Engineer: The target is an AlpA family phage regulatory protein from Ottowia beijingensis: MALEPQDGGYKTSQSALARHLRLKEVTALVRMSPSTVWRKVKDRSFVQPIKLSARITVWSSAEIERWLEAKEGGR

The starting design is a 90-residue minibinder: SRAAAQFAYDMAVSQSQFLEDELPSKDAERARKAVEREFARAEGEAERLIRKAIKTIRRLARIAKKKSPRLHRLVMDIYNDLRDLLREVQ

Which part of the target are we looking at?

Analyst: The site takes in target residues L23, K24, T27, P34, S35, W38, V41 and K42 in helices, K51 and T57 in strands, and R22, A54, R55 and W59 in loops. Every structure and outcome here is computed, not measured. Swaps always name binder residues, and each mutant is compared with the reference, the best design so far. At first that is the starting design, which has no reliable pose on the target.

Engineer: What does E22W do, in helix 1?

Analyst: It scores below the reference. A large aromatic ring replaces an acid, but the binder is not reliably placed with either, so contacts cannot explain the drop.

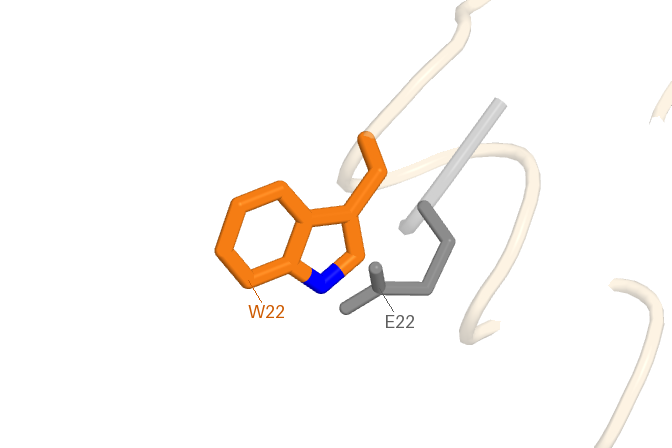
E22W with no target residue near enough to draw; close-ups show old side chains in gray, new ones in orange and target residues in blue. In every panel, a dashed line is a polar contact in that particular model; the text counts only contacts that most of the models share.

Engineer: What about Y9H/E36A/L74M, across helices 1, 2 and 4?

Analyst: That mutant comes in below the reference. It shrinks a ring, removes a negative charge and trades a branched side chain for a flexible one. The pose stays uncertain, and no single swap can be blamed.

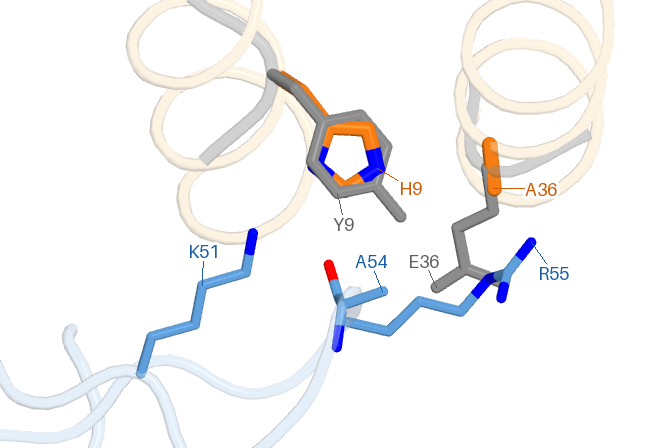
Y9H and E36A, shown with target K51, A54 and R55.

Engineer: And F7V, in helix 1?

Analyst: It scores below the reference. Valine offers less nonpolar surface than phenylalanine and suits a helix less well. Either could matter, but there is no dependable interface to check them against.

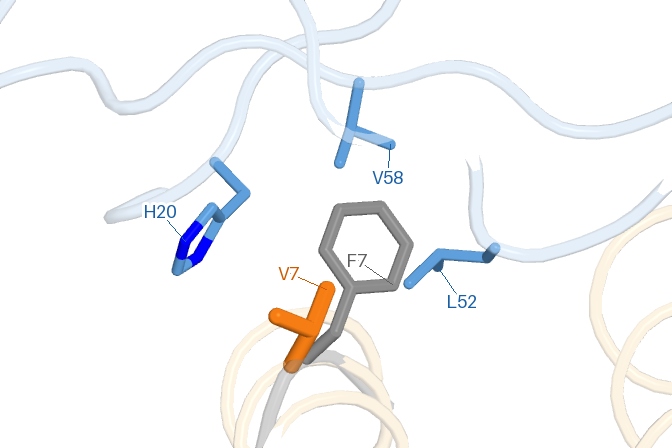
F7V, with the old binder overlaid on the new pose and target H20, L52 and V58 drawn.

Engineer: How does Y9F fare, in the same helix?

Analyst: It scores about level with the reference, which stays. Without its hydroxyl, the ring just grazes the target's A54, where before no contact could be assigned. So faint a touch seems to add little.

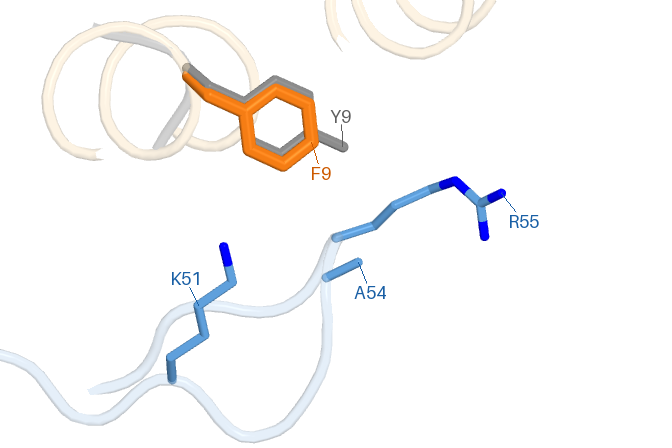
Y9F, shown with target K51, A54 and R55.

Engineer: What happens with Q6S/S14E/D21N, all in helix 1?

Analyst: The mutant falls below the reference. It shortens one polar side chain, adds a charge at 14 and removes one at 21. The binder remains unsettled on the target, so the cause is unclear.

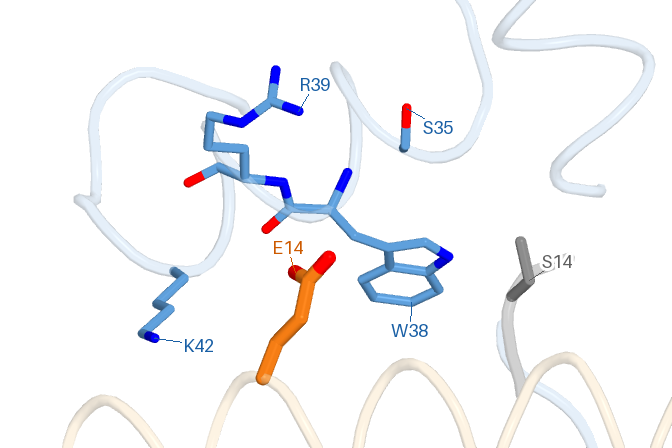
S14E, with the old binder overlaid on the new pose and target S35, W38, R39 and K42 drawn.

Engineer: And F18I, further along that helix?

Analyst: It scores below the reference. Isoleucine keeps the position hydrophobic but gives up the flat ring. That hints at a preference for an aromatic, though neither design has a trustworthy pose to confirm it.

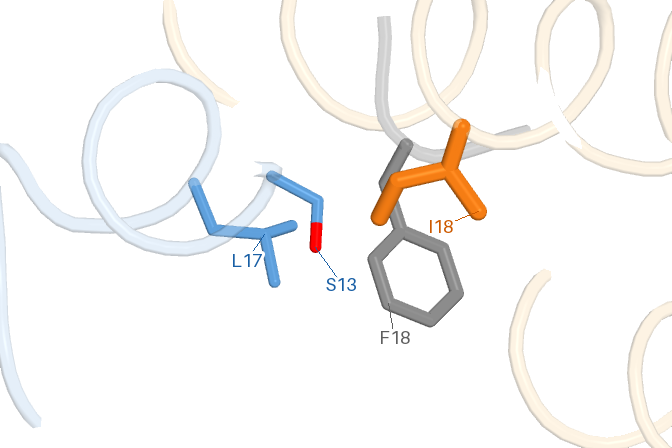
F18I, with the old binder overlaid on the new pose and target S13 and L17 drawn.

Engineer: What of F7D/E22Q/D81Y, in helices 1 and 4?

Analyst: The trio lands below the reference. A ring becomes an acid at 7, position 22 loses its charge, and an acid becomes a ring at 81. With the placement still uncertain, their effects cannot be separated.

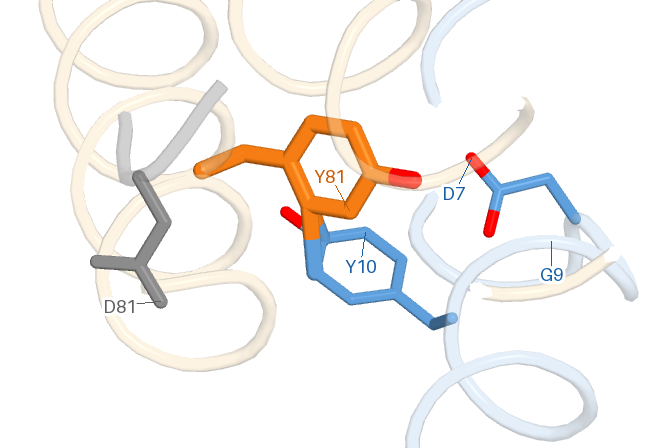
D81Y, with the old binder overlaid on the new pose and target D7, G9 and Y10 drawn.

Engineer: How about L82W, in helix 4?

Analyst: It scores above the reference and takes its place. The binder now has a pose with identifiable contacts, yet W82 itself makes no lasting contact with the target. The benefit is presumably indirect: the larger ring may fill space between the binder's helices and steady the face they present.

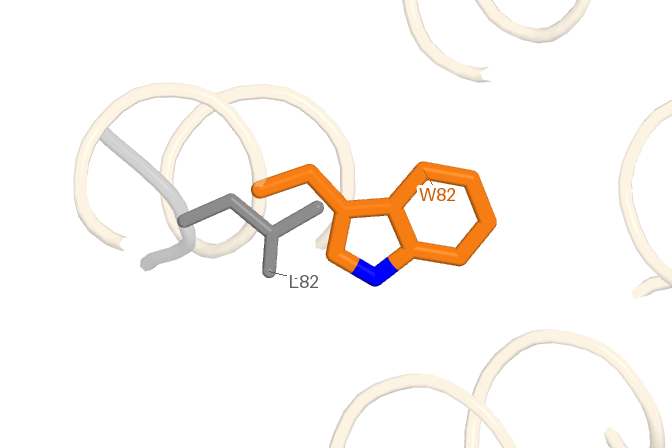
L82W, with no target residue near enough to draw.

Engineer: With W82 in place, what does L85N do, in the same helix?

Analyst: This mutant scores above the reference and is carried forward. L85 has no consistent target contact, whereas N85 hydrogen bonds to the target's K42. An amide oxygen can accept a bond from lysine, which leucine's side chain cannot.

The packing shifts too. Binder L74 gains contact with the target's P34 as binder I78 loses it, and binder S14 leaves the target's L23. The new bond may therefore be only part of the reason.

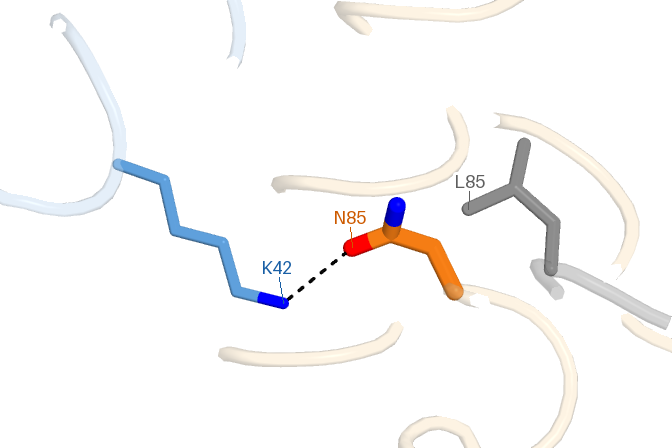
L85N, shown with target K42.

Engineer: And E88D, near the end of helix 4?

Analyst: It roughly ties with the reference, so E88 stays. Both acids form a salt bridge with the target's K42. The flexible lysine can probably accommodate either length.

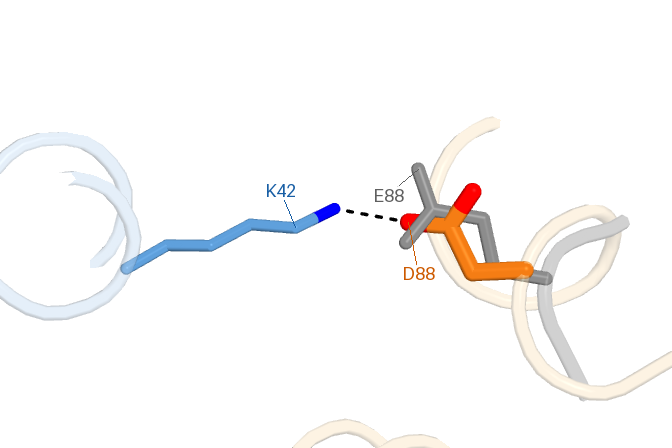
E88D, shown with target K42.

Engineer: What about V13I/Q17M/D81G, in helices 1 and 4?

Analyst: It scores far below the reference, and the pose becomes unreliable. In the reference, binder V13 rests against the target's R55, binder Q17 hydrogen bonds to that arginine's backbone, and binder D81 both touches and hydrogen bonds to the target's S35. Methionine and glycine are poor substitutes for those polar groups, and glycine can loosen a helix. Any of the swaps could contribute.

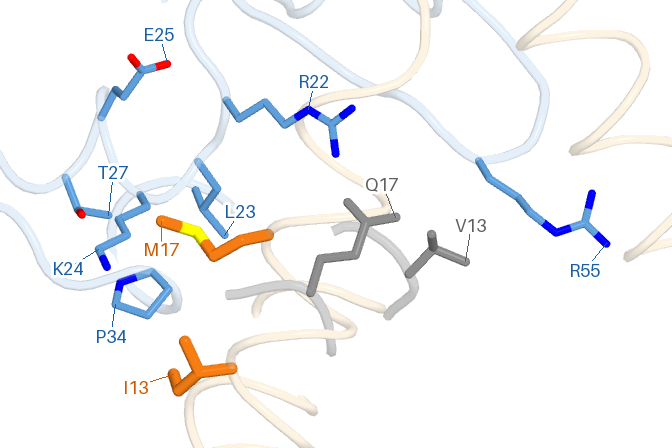
Q17M and V13I, overlaid on the earlier pose with target R22, L23, K24, E25, T27, P34 and R55.

Engineer: How does F7A/E36I/D77E do, in helices 1, 2 and 4?

Analyst: It drops far below the reference, with no dependable pose. Binder F7 normally lies against the target's W38 and K42, a surface alanine is too small to cover. Binder E36 sits against the target's R55, where isoleucine offers no complementary charge. Binder D77 only brushes the target's S35, so the first two swaps are likelier causes, though none is isolated here.

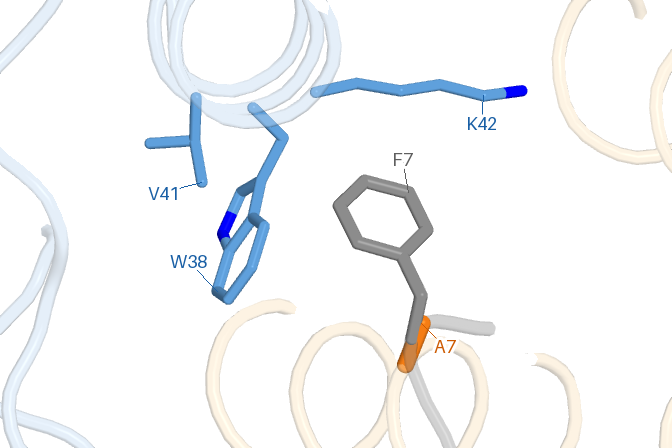
F7A, overlaid on the earlier pose with target W38, V41 and K42.

Engineer: And M11W/S14F/D77N, in helices 1 and 4?

Analyst: The result is far below the reference, and the binder loses its defined placement. In the reference, binder M11 and S14 both press against the target's W38, and S14 hydrogen bonds to it. Two bulky rings plausibly crowd that tryptophan, and phenylalanine cannot keep the serine's bond. D77N also removes a charge near the target's S35, so the blame cannot be assigned firmly.

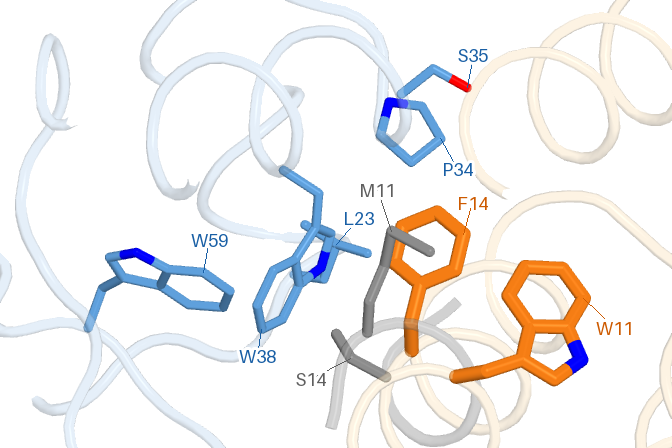
S14F and M11W, overlaid on the earlier pose with target L23, P34, S35, W38 and W59.

Engineer: What comes of F18Y/A40K/H72Y, in helices 1, 2 and 4?

Analyst: It scores above the reference, and all three swaps are kept. Y18 lies against the target's L23, K24, T27 and P34, just as F18 does. Tyrosine preserves the ring and adds a hydroxyl, which may suit this partly polar patch. Positions 40 and 72 have no steady target contact before or after. The unchanged contacts do not tell us which swap helps.

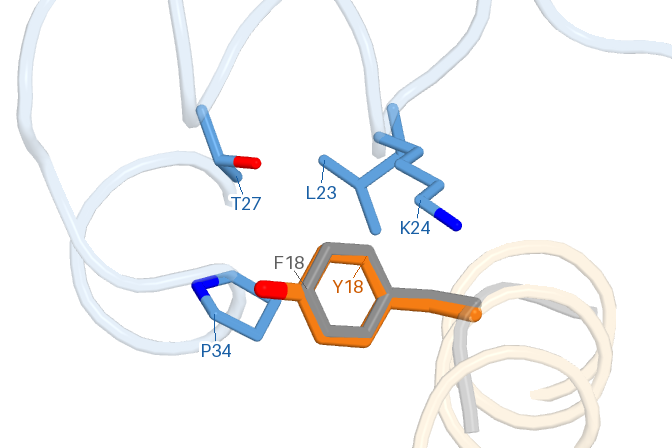
F18Y, shown with target L23, K24, T27 and P34.

Engineer: What does V13I do by itself?

Analyst: It scores below the reference. Valine and isoleucine both sit against the target's R55, so the extra carbon finds no new partner and perhaps fits less comfortably. This swap may have contributed to the drop with V13I/Q17M/D81G, although the reference has changed since.

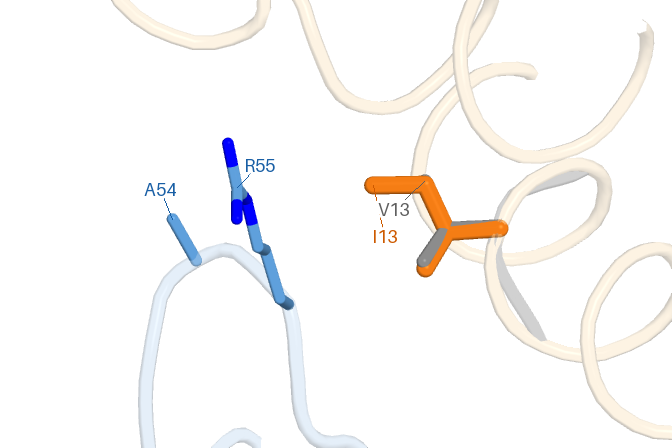
V13I, shown with target A54 and R55.

Engineer: And P24G, in the loop after helix 1?

Analyst: The mutant is about even with the reference, and the proline stays. Neither residue holds a contact with the target. Glycine is much more flexible, but the prediction seems indifferent to that here.

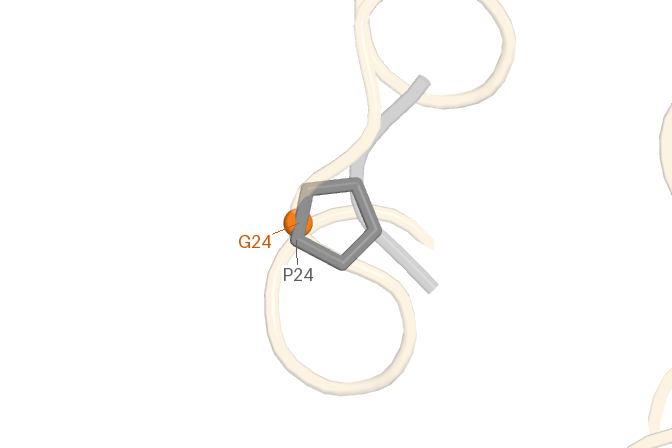
P24G, with no target residue near enough to draw.

Engineer: How about L23F/E45D/L49F, the first two in loops and the third in helix 3?

Analyst: It scores above the reference and replaces it. None of these positions contacts the target steadily, before or after. Elsewhere, binder D21 gains a salt bridge to the target's R22, along with packing and a backbone hydrogen bond to the target's K24. The swaps may reposition the end of helix 1, though none can be credited alone. Binder N85 loses its bond to the target's K42, so that bond appears dispensable in this design.

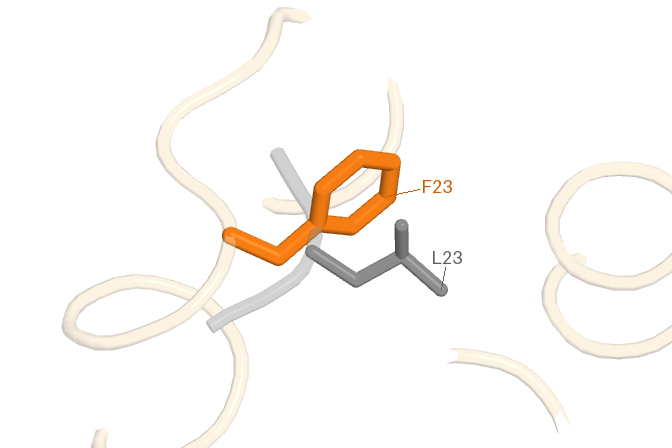
Binder swap L23F, with no target residue near enough to draw.

Engineer: What does F39E do, in helix 2?

Analyst: It scores about the same as the reference, so F39 remains. The phenylalanine rests on the target's A54, while glutamate makes no stable contact. That small hydrophobic contact appears to contribute little.

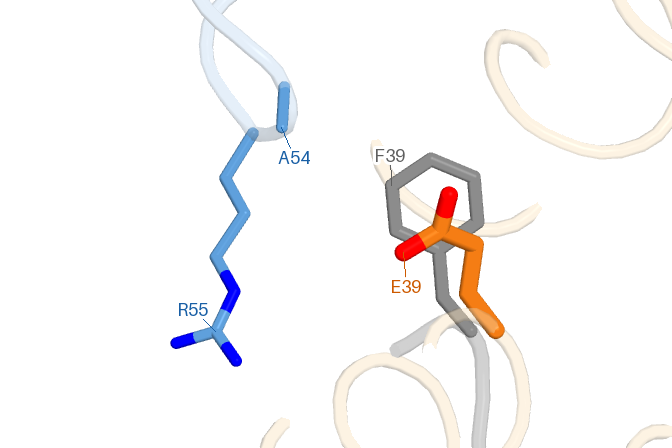
F39E, shown with target A54 and R55.

Engineer: Which design is best overall?

Analyst: The one carrying F18Y/L23F/A40K/E45D/L49F/H72Y/L82W/L85N. It scores far above the start, and its interface is predicted with confidence. Its sequence is: SRAAAQFAYDMAVSQSQYLEDEFPSKDAERARKAVEREFKRAEGDAERFIRKAIKTIRRLARIAKKKSPRLYRLVMDIYNDWRDNLREVQ

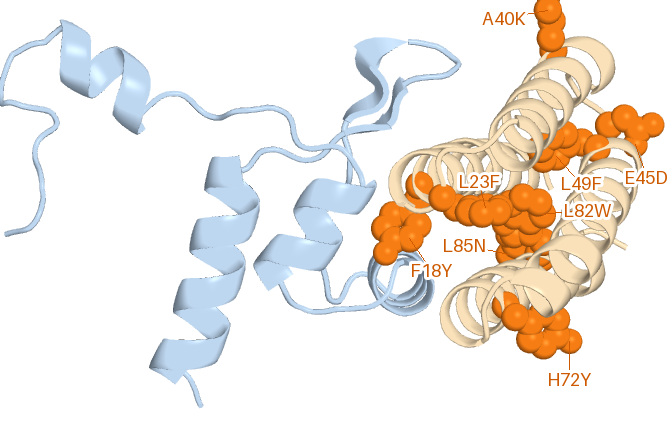
The final complex, with the target in pale blue, the binder in pale orange and side chains that differ from the start as orange spheres.

Engineer: So what does this target want from a binder?

Analyst: The predictions favor a helix that fits closely around the target's W38, using binder F7, D10, M11, S14 and Q15, with the small serine supplying a hydrogen bond. They also favor an aromatic at binder position 18, against the target's L23, K24, T27 and P34, and a compact valine at 13, against the target's R55.

Acids meet the site's positive charges. Binder D10, D21, E22, E36 and E88 pair with target K51, R22, K24, R55 and K42 respectively, and either acid serves at 88. Binder Q17 hydrogen bonds to the backbone of target R55, binder D81 bonds to target S35, and binder L74 covers target P34. Many of these roles rest on modelled contacts and combined swaps, so their individual weight is uncertain.

Positions away from the interface deserve attention too, as the tryptophan at binder 82 shows. The predictions argue against losing the ring at 7 or 18 and against enlarging 13. More tentatively, they argue against bulky rings at 11 and 14, and against removing the polar groups at 17, 36 and 81.